# Mutating a minibinder against a DUF465 domain-containing protein

The starting design was a 93-residue minibinder that laid two of its helices along a helical surface of the target, a DUF465 domain-containing protein from Gammaproteobacteria.

Starting design: SDLEGMPARELVRVFKDALEEYGREYAELAAGTGSPRVARFFREESARDEEIAAALRELLRSRASRRKDARKARETDDEDSIIYEALRRLLAD

Target: MQVIKIARLLGKYLERGRQRGKDELEAIDQLLHRLEGRRDHLQHRLLTEKRACKQKRLKAELKIVEMKLKKGMKRRQAFSKVEHR

This is the structural model for those sequences.
Amino acid sequence: MQVIKIARLLGKYLERGRQRGKDELEAIDQLLHRLEGRRDHLQHRLLTEKRACKQKRLKAELKIVEMKLKKGMKRRQAFSKVEHR
Amino acid sequence: SDLEGMPARELVRVFKDALEEYGREYAELAAGTGSPRVARFFREESARDEEIAAALRELLRSRASRRKDARKARETDDEDSIIYEALRRLLAD
């Protein structure tokens, strides 16, 4: 197999891999954007809520979304390591 | 912790409702994602959330069926401890 043909195949393979890694980070960032928006919405509701029982429910919902954010950010970091190879 | 003063039954309901919603959102993201690796992550998260929500739903149903007892408050305290610990274990990474 000619060296030039191999170099072209490797170039196409590397470009395909780079494109895939970018698409994966965009998908994770869509999740993170949704979770961040939900966190911000819950924080705003908590600032305006006067009833103690509803405040406790909102605080519980905030803890859940923060746990989801932490997990999503960890997964993003893992995907990012593969992209930079 | 902010959650210590919340009745466990109310905490379970909040977790169940939230995980049902997150499970649907993860499933939507999985269906719209072209990457097999990312789609698998979303599907696994959806399945985990749905599994936990189903267990919490069954627990709430079980407690509702024990409506005729004078020991309701003490049994609620014991069950609250069990539920709280299970939730902490299932959501911990």
């Amino acid at each position: 197999m000619q060296v030039i043909k191999i170099a072209r195949l490797l170039g196409k393979y590397l470009e395909r891999g780079r494109q895939r890694g970018k698409d994966e980070l965009e998908a994770i960032d869509q999740l993170l954007h949704r979770l961040e928006g939900r966190r911000d919405h819950l924080q705003h509701r908590l600032l305006t809520e006067k009833r103690a029982c509803k405040q406790k429910r909102l605080k519980a919902e905030l803890k859940i979304v923060e746990m989801k954010l932490k997990k999503g950010m960890k997964r993003r970091q893992a995907f990012s390591k593969v992209e930079h190879r | 912790s902010d959650l210590e003063g919340m009745p466990a039954r109310e905490l379970v309901r909040v977790f169940k409702d939230a995980l049902e919603e997150y499970g649907r959102e993860y499933a939507e993201l999985a269906a719209g994602t072209g990457s097999p690796r990312v789609a698998r992550f979303f599907r696994e998260e959806s399945a985990r959330d749905e599994e936990i929500a189903a267990a919490l739903r069954e627990l709430l149903r079980s407690r509702a069926s024990r409506r005729k007892d004078a020991r309701k408050a003490r049994e609620t305290d014991d069950e609250d401890s069990i539920i709280y610990e299970a939730l902490r274990r299932l959501l911990a990474d």

All structures and binding effects described here were computed, and none was measured.

The binder's first helix placed F15, A18, Y22, Y26 and L29 along a hydrophobic strip around target L31, L35, I64 and V65. From the second helix, binder V38, F41 and F42 gathered around target I28. Salt bridges bordered this core, mostly joining binder acids to target arginines and lysines, and the binder's N-terminal loop rested near target K56 and R57. Each mutant was built on the current lead, initially the starting design, and compared with it.

## 1. D93→S

D93→S left predicted affinity about the same. Neither aspartate nor serine made a lasting target contact from the binder's C-terminus, which probably explains why removing the charge mattered so little. The mutation was not kept.

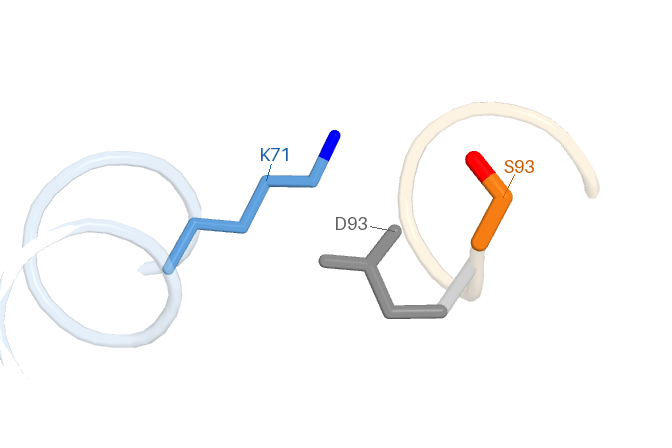
Binder D93→S with target K71, showing the old side chain in gray, the new one in orange and the target residue in blue. Only one of the repeated predictions is pictured each time, with dashes for its possible hydrogen bonds; the description keeps to bonds found in a majority of the models.

## 2. F41→W

F41→W was expected to enhance affinity greatly, and this mutant became the current lead. In the binder's second helix, phenylalanine had packed against target I28 and R75. Tryptophan kept both contacts and also reached target L31 and K71.

The larger indole ring plausibly covered more of the hydrophobic strip while lying against the long aliphatic stems of lysine and arginine. Elsewhere, binder V14 and V38 gained contact with target A60 and A27, respectively, while binder E45 lost its salt bridge to target K68.

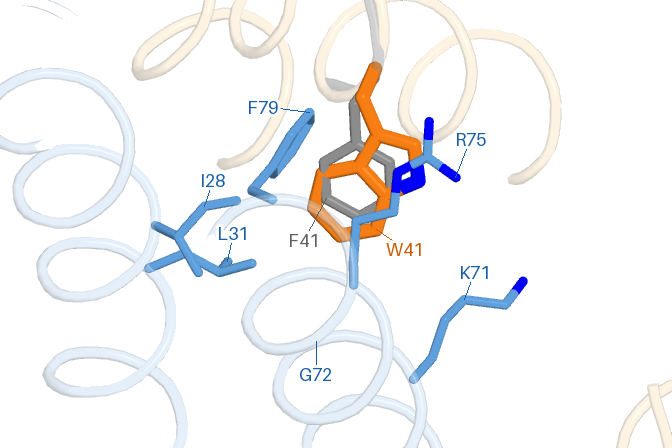
Binder F41→W among target I28, L31, K71, G72, R75 and F79.

## 3. Y22→F

The Y22→F mutant performed on a par with the current lead in silico. From the first helix, either ring touched target L35, R38, I64, V65 and K68. This suggests that the aromatic ring did most of the work and the hydroxyl added little. Tyrosine stayed.

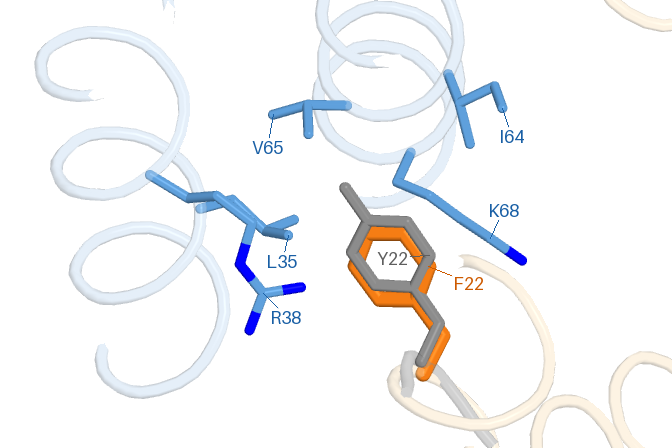
Binder Y22→F with target L35, R38, I64, V65 and K68.

## 4. R48→D

Predicted affinity fell sharply with R48→D, and the mutation was dropped. This second-helix arginine sat close to target K71, a like charge, so an acid might have seemed a better partner. The short aspartate, however, made no stable target contact.

Packing also disappeared between binder Y26 and target K68, binder V38 and target A27, and binder E45 and target K71. Aspartate is a poor helix former and may have unsettled its neighbours without supplying a salt bridge in return.

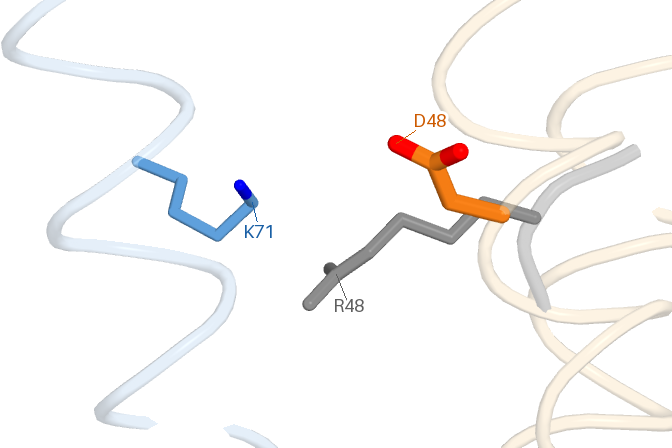
Binder R48→D shown with target K71.

## 5. M6→L

M6→L was expected to help, and it joined F41→W in the current lead. Methionine in the binder's N-terminal loop had touched target K56, R57 and A60, of which leucine kept K56 and R57. The backbone of binder G5 gained a hydrogen bond to target K56, and binder L91 met target I64, while binder L3 and V14 left target A60.

The branched, less flexible leucine may have settled the loop in a more favourable position. If so, the benefit came from the surrounding rearrangement, since the side chain gained no partner of its own.

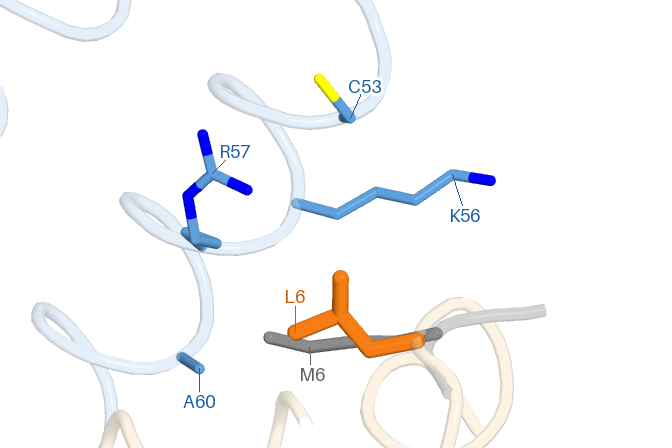
Binder M6→L with target C53, K56, R57 and A60.

## 6. R48→Q

The R48→Q mutant underperformed in silico and was set aside. Arginine had been near the positive charges of target K68 and K71, whereas glutamine formed a hydrogen bond to K71. That looked favourable locally, but the distant binder loop lost the G5 hydrogen bond to target K56 and the L6 contact with target R57.

Both replacements at this position removed the apparent repulsion, and both were predicted to hurt. The local contacts did not explain arginine's advantage.

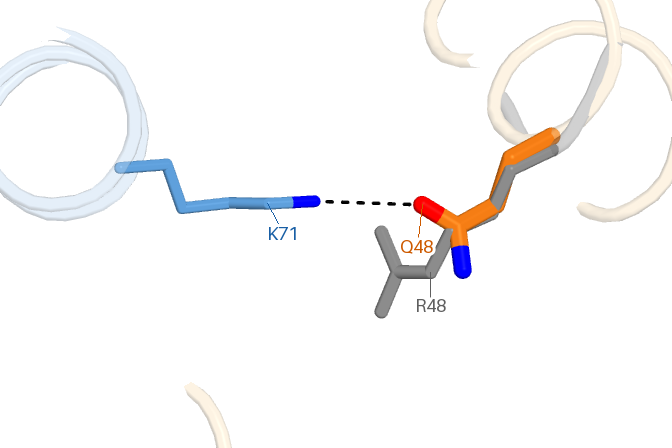
Binder R48→Q beside target K71.

## 7. A18→S

A18→S made no appreciable difference to predicted affinity. Like alanine, serine lay against target I64 from the first helix, and no other contacts changed. The site apparently tolerated a hydroxyl on a side chain this small. The current lead kept alanine.

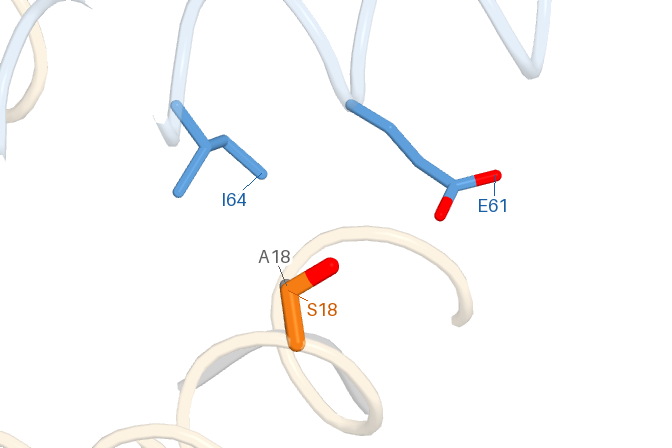
Binder A18→S with target E61 and I64.

## 8. F42→Y

F42→Y was expected to reduce affinity substantially and was not adopted. Phenylalanine in the second helix had nestled against target I28 and L31. Tyrosine retained L31 and hydrogen-bonded to the backbone of target A27, but it lost I28 and the binder shifted on the target.

Binder V38 also lost target I28, and binder L29 lost target Q30. There was probably no room for the hydroxyl in the original arrangement, and the new hydrogen bond did not appear to repay the disturbed packing.

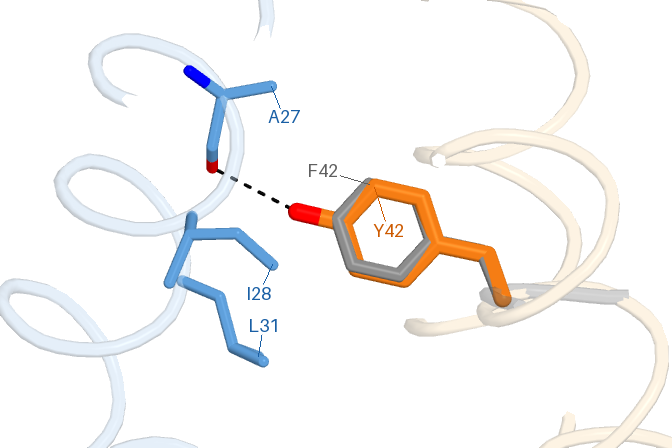
Binder F42→Y with target A27, I28 and L31.

## 9. T33→M

With T33→M, predicted affinity fell, so threonine stayed. It had only grazed target A27 from the loop between the binder's first two helices. Methionine made fuller contact with that alanine, but binder R37 lost target F79 and binder V38 lost target I28. Extra bulk at the rim may have displaced more useful packing nearby.

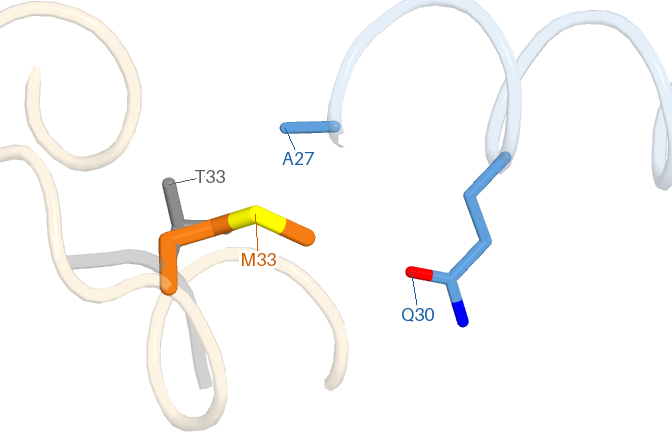
Binder T33→M near target A27 and Q30.

## 10. R37→F

R37→F was expected to hurt binding and was discarded. Near the start of the second helix, arginine had formed a salt bridge with target E24 and leaned on target F79. Phenylalanine gave up both and touched target R20 instead, while binder V38 lost target I28. The ring's new contact seemed a poor substitute for a side chain that offered both charge pairing and packing.

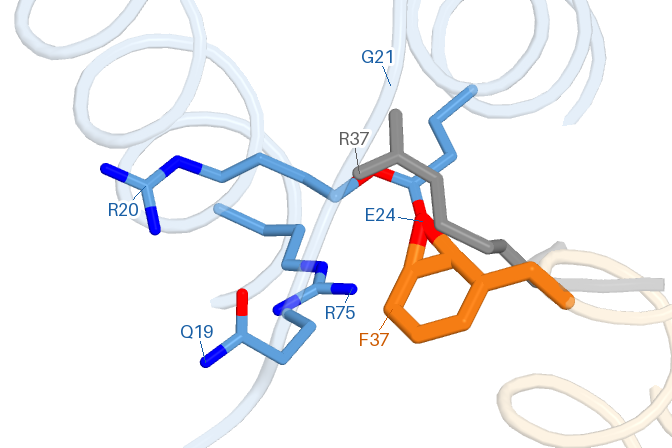
Binder R37→F with target Q19, R20, G21, E24 and R75, the old binder overlaid on the new pose.

## 11. A18→M

The A18→M mutant underperformed by a wide margin in silico and went no further. Methionine kept alanine's contact with target I64 and extended to target E61. However, binder Y22 lost target I64, and the N-terminal loop rearranged, with binder E4 replacing G5 as the hydrogen-bond partner of target K56.

Since serine had been tolerated, size was the likely problem. A long side chain here may have crowded a close approach between the binder and target helices.

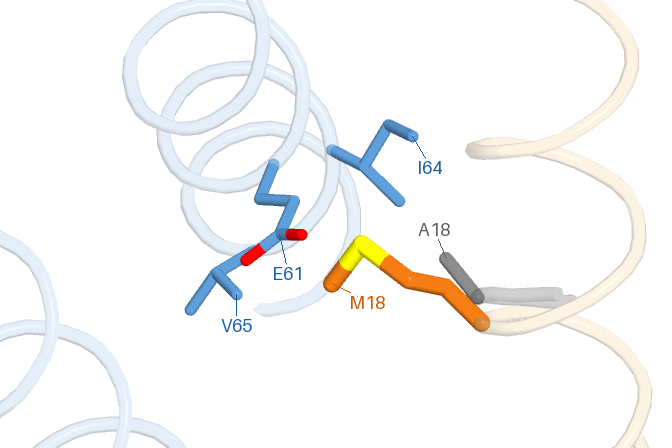
Binder A18→M with target E61, I64 and V65.

## 12. L11→A

Predicted affinity held steady after L11→A. This first-helix leucine had only brushed target A60, and alanine had no persistent target contact. The rest of the interface was unchanged, suggesting that the position contributed little to it. Leucine was retained.

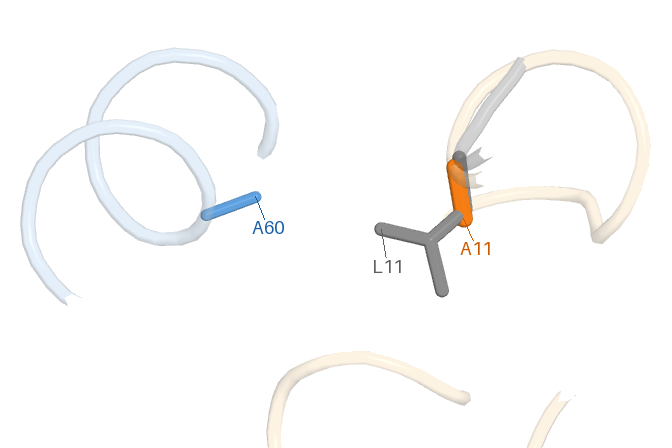
Binder L11→A shown with target A60.

## 13. R37→D

R37→D lowered predicted affinity and was not carried forward. Arginine's salt bridge to target E24 gave way to two negative charges in close proximity, and its packing against target F79 vanished. Together with the phenylalanine mutant, this pointed to a preference for a long, positively charged side chain here, even though much of the target surface was itself basic.

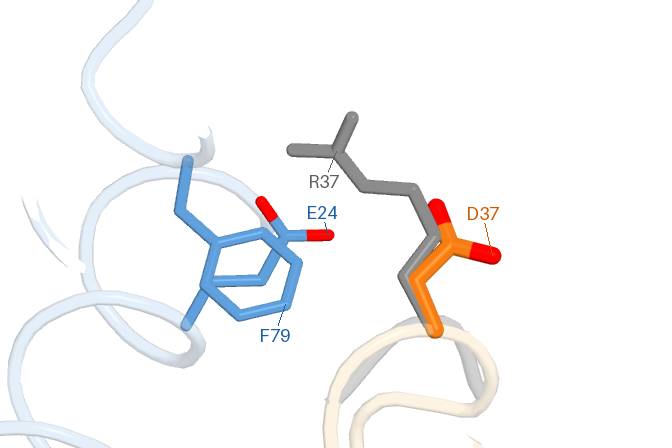
Binder R37→D with target E24 and F79.

## 14. A18→P

A large drop in predicted affinity followed A18→P, and alanine again stayed. Proline touched target E61 in addition to I64, but nearby binder E21 lost its salt bridge to target R38. Binder G5 also lost its hydrogen bond to target K56, and binder L6 parted from target R57.

Proline cannot donate a backbone hydrogen bond, so it probably distorted the first helix. Across the variants tried, this position appeared to need a side chain that was both small and compatible with a helix.

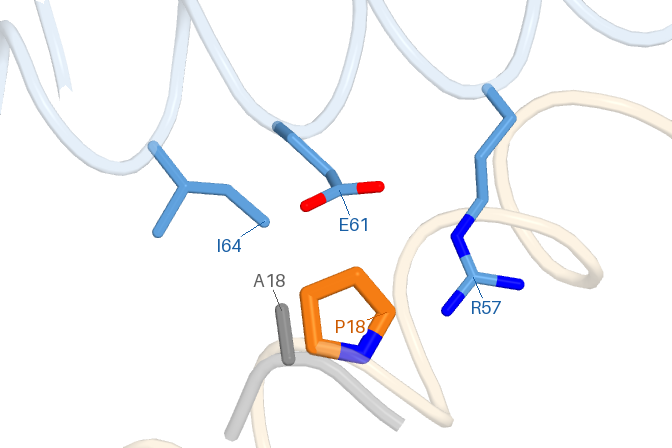
Binder A18→P with target R57, E61 and I64.

## 15. Y26→E

Y26→E was expected to hurt considerably, and the current lead kept its tyrosine. That first-helix ring had lain against target L31 and K68. Glutamate formed a salt bridge with K68, as did binder E45, but the L31 contact was gone and binder V38 lost target I28. The added charge pairs apparently could not compensate for removing an aromatic ring from the hydrophobic strip.

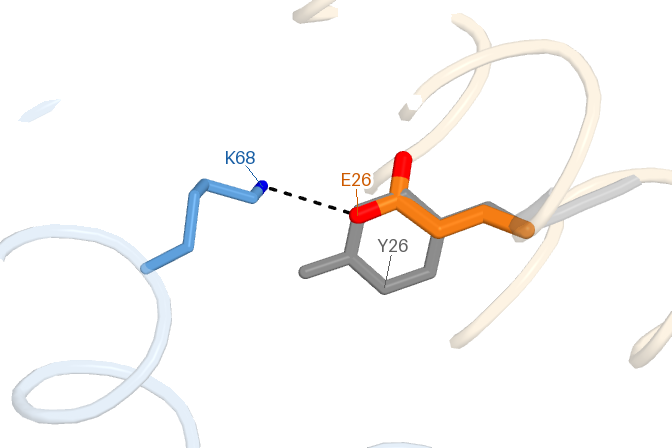
Binder Y26→E with target K68, the old binder overlaid on the new pose.

## 16. F15→N

In silico, the F15→N mutant underperformed the current lead, and it was not kept. Asparagine still reached target I64 from the first helix, but a small polar amide is likely a poorer partner for isoleucine than a phenyl ring. Binder A18 also lost target I64. The salt bridge from binder E21 to target R38 disappeared too, along with the hydrogen bond from binder G5 to target K56.

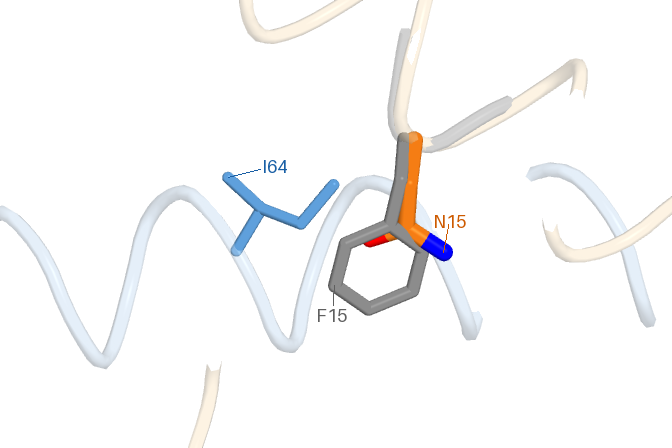
Binder F15→N beside target I64.

## The final design

The best design carried F41→W + M6→L. It far outperformed the starting design in silico, and its interface was predicted with confidence.

Final sequence: SDLEGLPARELVRVFKDALEEYGREYAELAAGTGSPRVARWFREESARDEEIAAALRELLRSRASRRKDARKARETDDEDSIIYEALRRLLAD

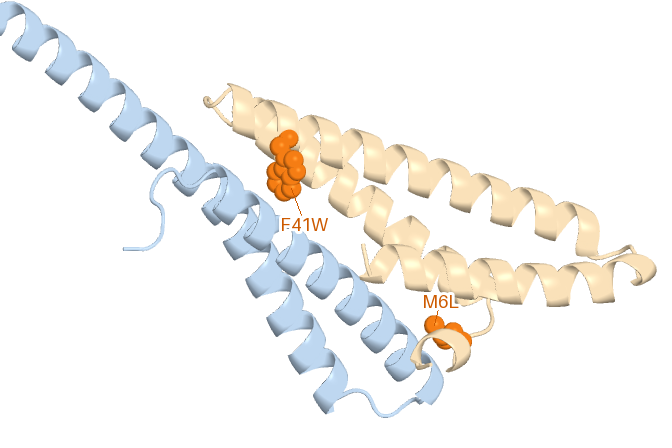
The final complex, with the target in pale blue, the binder in pale orange and the mutated binder side chains L6 and W41 as orange spheres.

## What this target wants from a binder

The predictions favoured close hydrophobic coverage of target I28, L31, L35, I64 and V65. The largest gain came from tryptophan at binder position 41. Alongside it, they favoured keeping binder F15, Y26 and F42, while position 22 accepted either tyrosine or phenylalanine. Position 18 suited a small residue, alanine or serine, and leucine was preferred to methionine at loop position 6.

Around that core, the predictions favoured binder R37 opposite target E24, and binder R48 despite its positive neighbours. The final model also paired binder E21 and E25 with target R38, binder E45 with target K71, and binder D49 with target K68, although these acids were never mutated. The changes tried at binder positions 11 and 93 had little effect.

The predictions argued against bulk or proline at binder position 18, a hydroxyl on the ring at 42, methionine at 33, and the replacements tried for the arginines at 37 and 48. They also disfavoured trading the rings at 15 and 26 for polar side chains. On this surface, a new hydrogen bond or salt bridge was not expected to help when it came at the cost of core packing.